The target was the cellulose synthase operon C C-terminal domain-containing protein from Hyphomicrobiales, possibly just one domain of it.

Target sequence: MRLTLETWTDLSKRLFLSADASYGSAFQEYWELTRIGYRLGNVFAVGLEGGILGNQEYDAGRGGGFVRGTFKALEATLSGGFTGDYLLSEPSGYVALNLYRSF

Starting minibinder sequence: GELFINIEIDFNLAAAARRGRSPSETLRMALARLPRRLRVALRQAADAIEAGEDEIEITIEDEVPN

Predicted complex (target, then binder):
């Protein structure tokens, strides 16, 4: 079973806040990501992101920044930052690309 | 219809630090390797799209050399 929650709020014409979460019961897999963004125009936005993630074997936190481009039906978000486990003992870096298209 | 593609590349900063590599050196090495890693991941995503998948997640762990 998988449960997904997605929320979005415009705080102003330029500022937005989003929170997305997912849980998969097969491996007790979860993640949550919150983003606050600032629109630079009609196409691009930049911002900060933070979240948690884990499964049966570990829990971790993540923090970084993102840039997003929106063109008609395509949204691309490039993000990067740092991931630390629950005890913050073994940090790693990450780069992620999220692509979304509707038809 | 909707298509979601999520690609992530992880690199171990703690292991690099234990080997005496500074955070800036580690970042430079990761960034130098990033274009190739992204090309590999994007090709994998294209293959999955051709197979009919509409939610694609690809994670690549980029080991820091000794």

Every structure and every effect on binding described here came from computation, and none was measured.

We began with L3Y, in the binder's first strand, and predicted affinity decreased sharply. In the parent sequence, the best design so far, L3 had hydrogen-bonded through its backbone to target R101 and rested its side chain against target F103. With tyrosine, the binder could no longer be placed reliably. Perhaps the larger ring and its polar hydroxyl did not fit the space leucine had filled. We kept leucine.

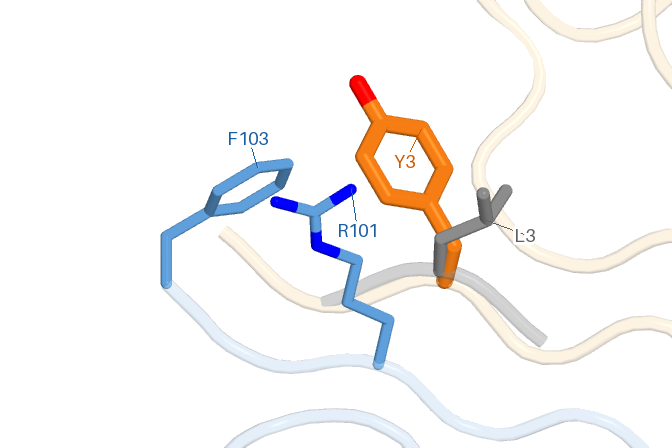
L3Y beside target R101 and F103, with the old side chain in gray, the new one in orange and target residues in blue. In every panel, a dashed line is a polar contact in that particular model; a bond that most other predictions lack is treated as absent in the text.

The next step combined I7K and E8M, and the pair was predicted to impair binding severely. Binder I7 had shared backbone hydrogen bonding with target L97, while E8 had formed a salt bridge with target R62 and touched A96. The variant had no dependable binding mode. A charge beside a hydrophobic residue and a lost salt bridge were both plausible costs, but they could not be separated.

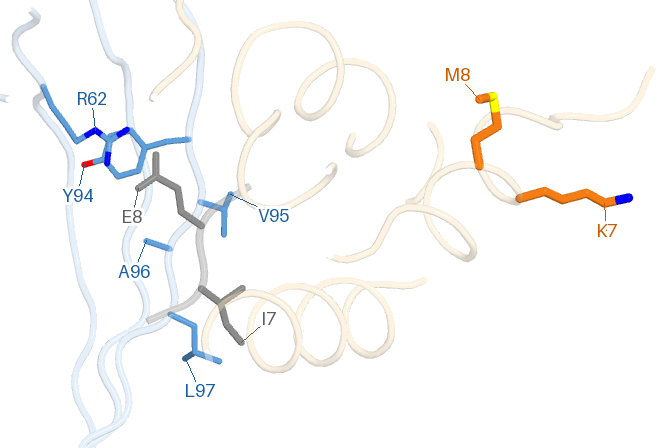
I7K and E8M laid onto the earlier design's pose, with target R62, Y94, V95, A96 and L97.

G1S, at the start of the binder's strand, left predicted affinity essentially unchanged. Serine kept glycine's backbone hydrogen bonding to target F103, as one might expect of a contact that needs no side chain. Farther along, binder A14 lost touch with target P91. We stayed with the parent sequence.

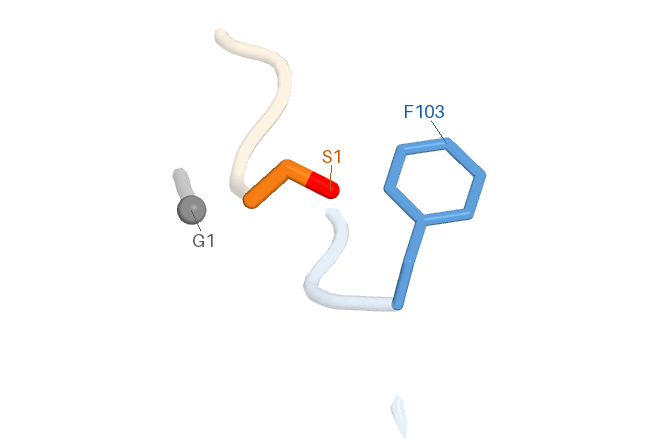
G1S with target F103.

L3G gave a much poorer predicted binder. Glycine removed the side chain that had lain against target F103, and no reliable complex emerged. It also makes a strand more flexible, which may have loosened the backbone pairing with target R101.

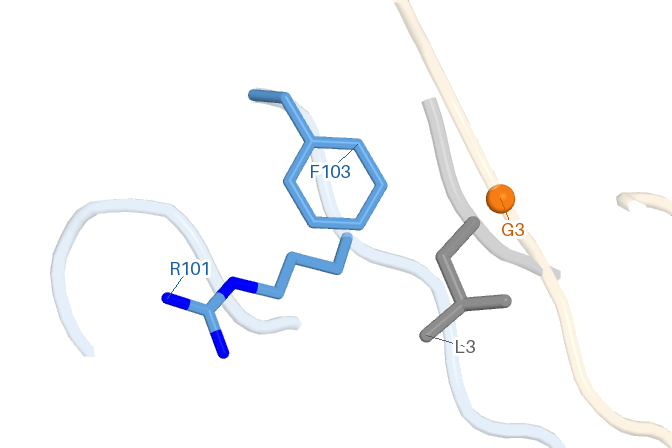
L3G with target R101 and F103.

E8D together with D10S made little difference to predicted binding. Both of these binder acids had formed salt bridges with target R62. The shorter D8 kept its bridge but gave up the contact with A96, and S10 only grazed target R62, G93 and Y94. Binder L13 also gained a contact with target P91. Apparently R62 did not need both acids. Neither change was carried forward.

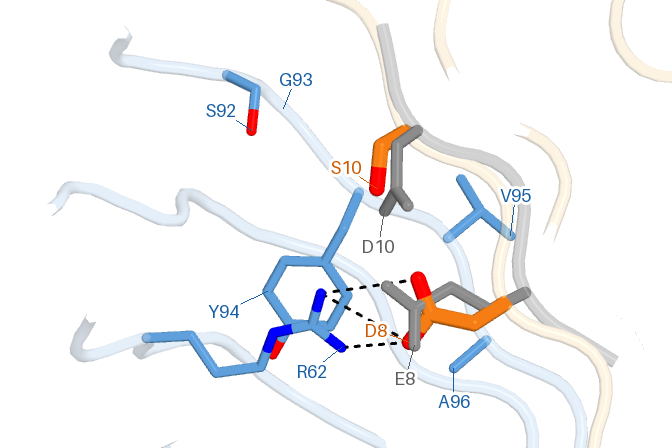
E8D and D10S with target R62, S92, G93, Y94, V95 and A96.

With L3S and L42M, predicted affinity decreased steeply. Serine offered a small polar group where leucine had covered target F103, whereas L42, in the binder's second helix, had made no lasting contact with the target. The variant's placement was uncertain. Methionine might have contributed, but the result echoed the tyrosine and glycine variants, suggesting that position 3 needed a hydrophobic side chain of about leucine's size.

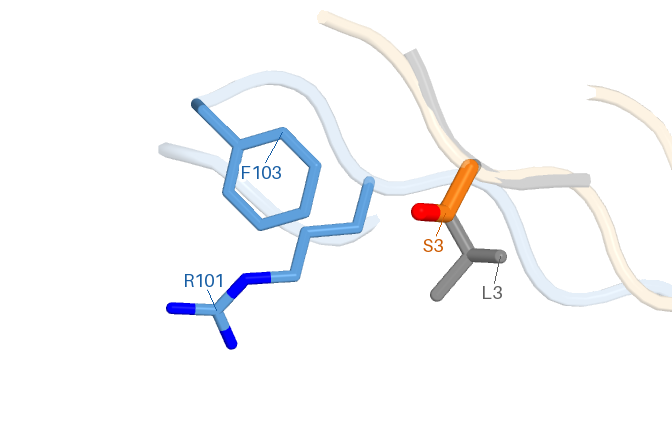
L3S with target R101 and F103.

The combination of E8V and L34T was predicted to impair binding. Valine could not replace the salt bridge from binder E8 to target R62, and threonine put a shorter, more polar group in the second helix, where L34 had leaned on target V95. Either loss could have mattered, and there was no trustworthy model of the complex to distinguish them.

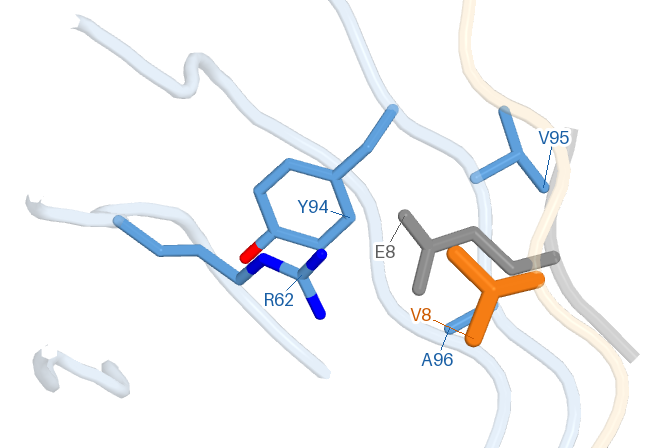
E8V with target R62, Y94, V95 and A96.

D10F was neither a better nor a poorer predicted binder. Position 10 traded its salt bridge with target R62 for a ring lying against target T83 and Y94, while binder A14 lost its contact with P91. The aspartate again looked dispensable, but an aromatic replacement brought no net gain, and the parent sequence stood.

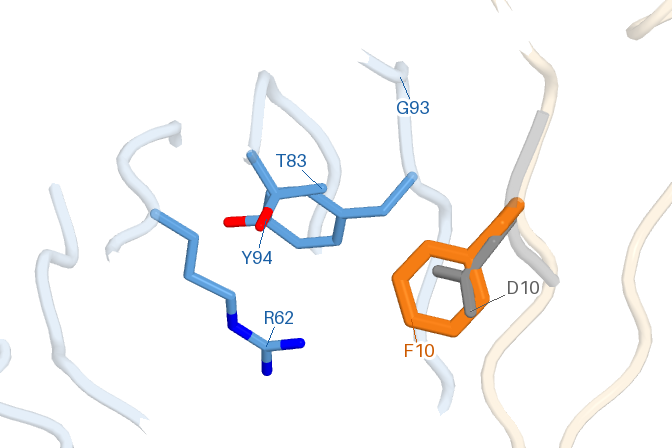
D10F with target R62, T83, G93 and Y94.

We then came to I5D with N6G, for which predicted affinity decreased greatly. Binder I5 had met target L99 with both its backbone and its side chain, and N6 had hydrogen-bonded to target N98. No convincing bound arrangement remained. Aspartate is a poor neighbor for leucine, and both new residues tend to destabilize strands, so either or both may have disrupted the pairing.

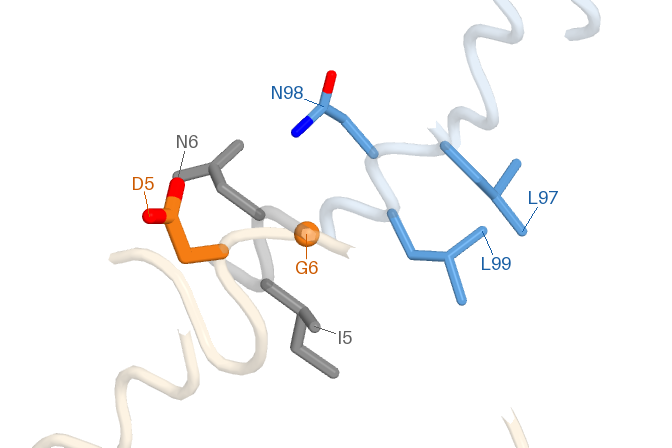
I5D and N6G with target L97, N98 and L99.

G1Y plus R18W produced a poorer predicted binder, again without a reliable placement. Tyrosine added bulk where binder G1 had paired with the backbone of target F103. Tryptophan removed the positive charge with which R18, in the first helix, had formed a salt bridge to E90 in a target loop. Losing that bridge was a reasonable suspect, though neither change was tested alone.

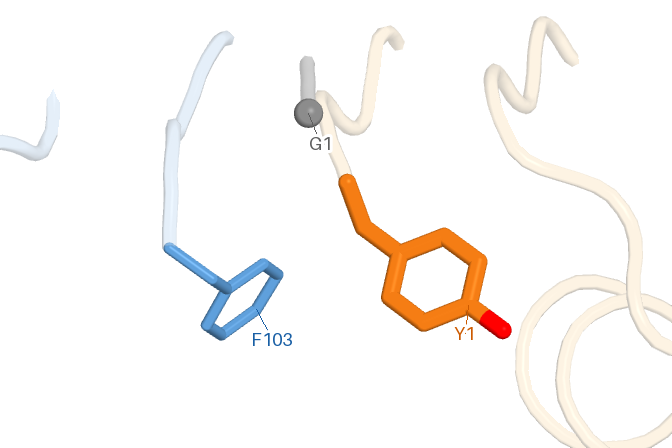
G1Y with target F103.

On its own, I5W was predicted to impair binding heavily. Isoleucine had nestled against target L99 while pairing with its backbone; with tryptophan, the model could not settle on a complex. Being hydrophobic was evidently not enough. Taken with the aspartate variant, this suggested that position 5 suited a compact, nonpolar side chain that favors strands.

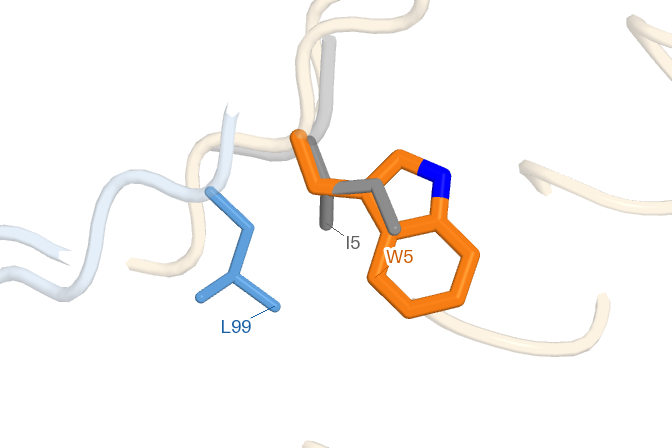
I5W with target L99.

The step pairing E8K with L13F yielded a far poorer predicted binder. Lysine reversed the charge facing target R62. In the first helix, binder L13 had sat against target F82, S92 and G93, with backbone hydrogen bonding to P91. The variant could not be positioned with confidence, perhaps through repulsion, crowding by the new ring, or both. Each variant lacking an acid at position 8 had fared worse, although always alongside a second change.

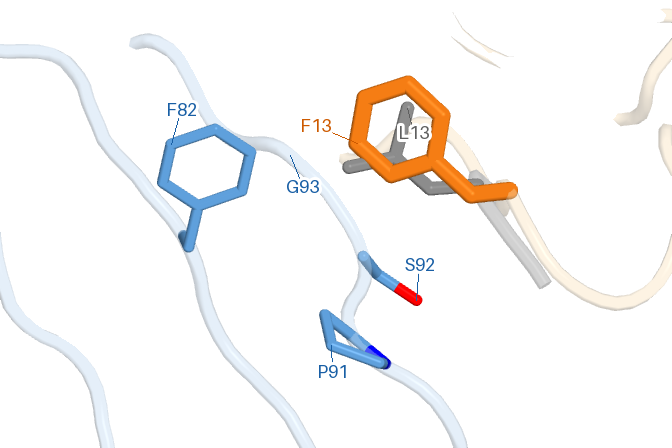
L13F with target F82, P91, S92 and G93.

With F4R, in the binder's first strand, predicted affinity increased. Phenylalanine had rested on target Y100. Arginine kept that contact and also formed a salt bridge with target E6. Its long side chain can lie along an aromatic ring while presenting a charged tip, which probably suited this mixed patch of surface. The F4R variant became the parent sequence.

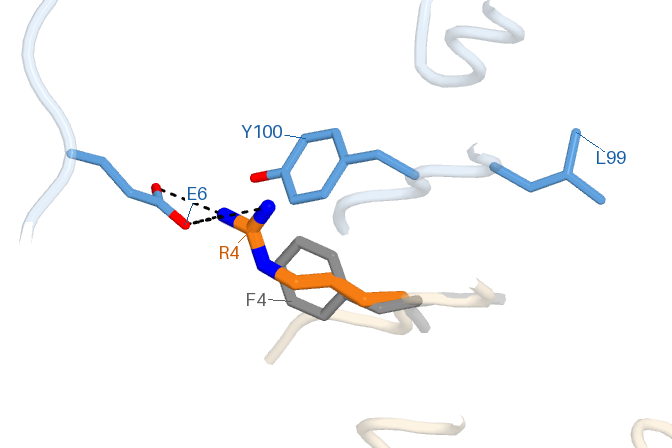
F4R with target E6, L99 and Y100.

On that background, N6D had no appreciable effect on predicted affinity. Aspartate is close to asparagine in shape, and it preserved the hydrogen bond to target N98. The added charge seemed to bring neither benefit nor penalty, so N6 stayed.

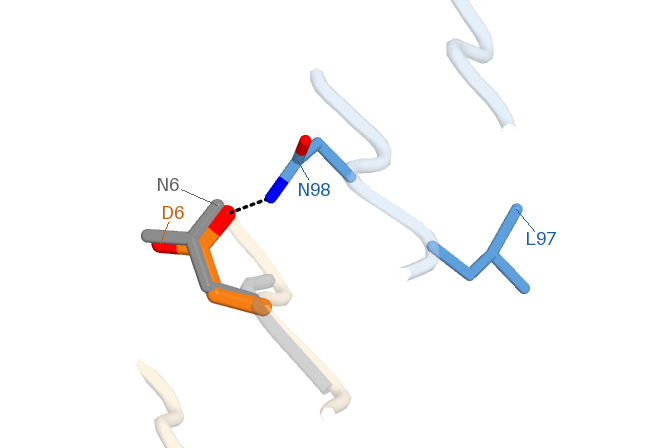
N6D with target L97 and N98.

D10K and P35L together were predicted to improve binding substantially. In the current parent sequence, binder D10 only brushed target R62, G93 and Y94, whereas K10 lay against T83. Position 35, in the second helix, had no persistent target contact before or after. Nearby, binder E8 gained contacts with target Y94 and A96, and I9 with V95. Meanwhile R4 lost its bridge to E6, and L13 drew away from S92 and G93.

The middle of the strand may have seated more closely, and replacing proline may have steadied the helix. Neither change could be credited alone, especially as phenylalanine at position 10 had also reached T83 without benefit. Both were carried into the new parent sequence.

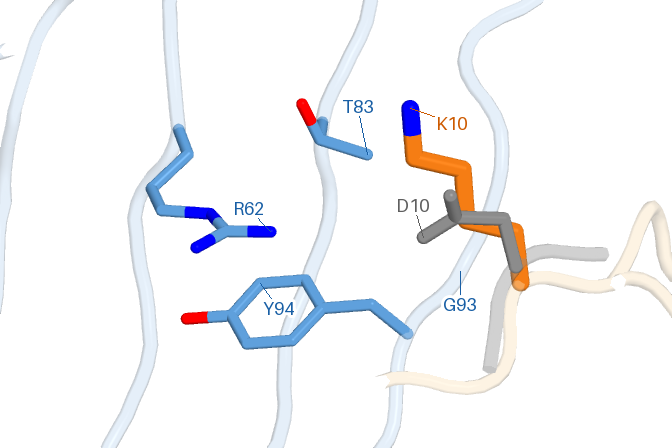
D10K with target R62, T83, G93 and Y94.

Predicted affinity held about level with L13P and P23A. Binder L13 by now had no stable target contact, and proline merely skimmed target F82, P91, S92 and G93. Position 23, in the second helix, made no steady contact in either form. Binder K10 came near the like charge of target R62, and N12 stopped resting against E90. Leucine at position 13 thus seemed unnecessary in this background, but we adopted neither change.

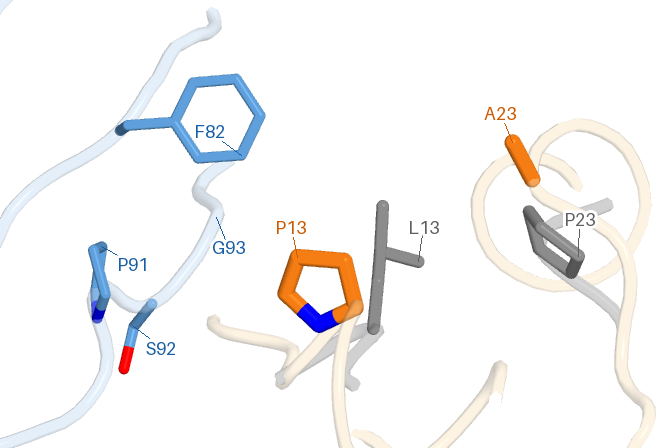
L13P and P23A, with target F82, P91, S92 and G93.

E2R with V40T was predicted to leave binding much as it was. Binder E2 had both hydrogen-bonded to target Y100 and lain against it; arginine kept only the latter contact. Position 40, in the second helix, did not engage the target either way. A long side chain beside Y100 appeared to serve with either charge. The parent sequence was retained.

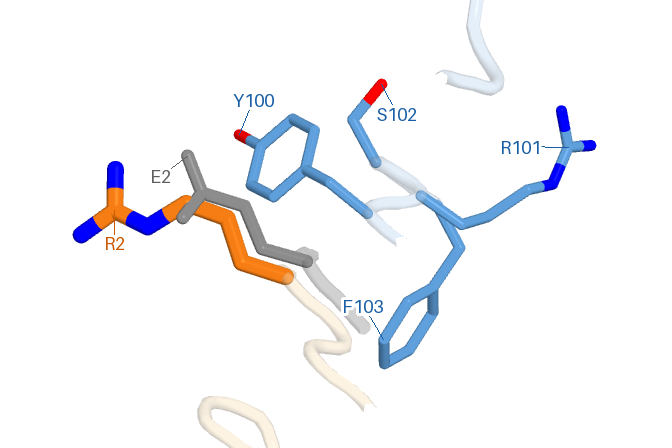
E2R with target Y100, R101, S102 and F103.

G1K and I7L gave a comparable predicted binder. Both positions kept their backbone hydrogen bonding, to target F103 and L97 respectively, and each added side-chain contact with the same partner. However, I56 in the binder's second strand lost its contact with F103, which may have offset those additions. These changes were not kept.

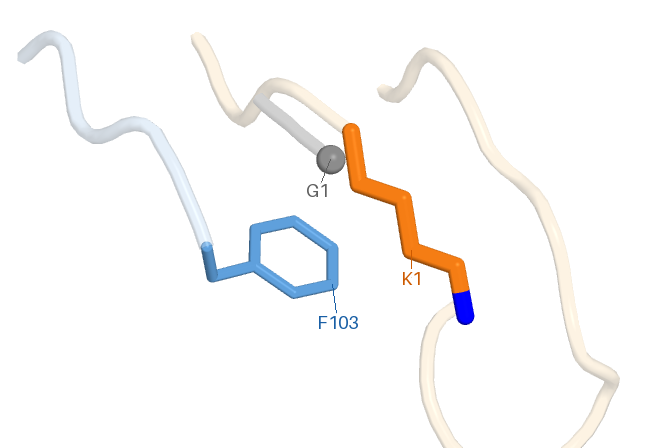
G1K with target F103.

The best design overall therefore carried F4R, D10K and P35L. It was a far better predicted binder than the starting design, and its interface was modelled with confidence.

Final sequence: GELRINIEIKFNLAAAARRGRSPSETLRMALARLLRRLRVALRQAADAIEAGEDEIEITIEDEVPN

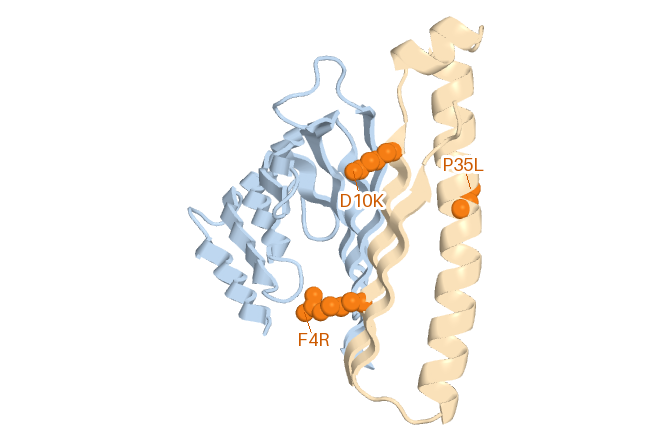
The whole final complex, with the target in pale blue, the binder in pale orange and side chains that differ from the start as orange spheres.

So what did this target want? The predictions favored a binder strand running antiparallel to the target's, with binder positions 1, 3, 5, 7, 9 and 11 hydrogen-bonded to the backbone of F103, R101, L99, L97, V95 and G93. They favored medium-sized aliphatic side chains along it: leucine at 3, isoleucine at 5 and 9, and isoleucine or leucine at 7. Binder F11 covered target G93 and Y94, while L34 and L38 backed onto target L97, and I49 and I56 onto F103, though most of these supporting residues were never varied.

On the strand's other face, the predictions favored arginine over phenylalanine at position 4 beside target Y100, asparagine or aspartate at 6 beside N98, and an acid at 8 facing R62. Positions 1, 2 and 10 were more permissive, with the best result coming from K10 together with L35. Binder N12, A14 and R18 held target E90, and the charge on R18 looked worth keeping.

The clearest things to avoid were tyrosine or very small residues at position 3 and tryptophan at position 5. On the weaker evidence of paired changes, the predictions also argued against charges at 5 or 7, glycine at 6, and losing the acid at 8.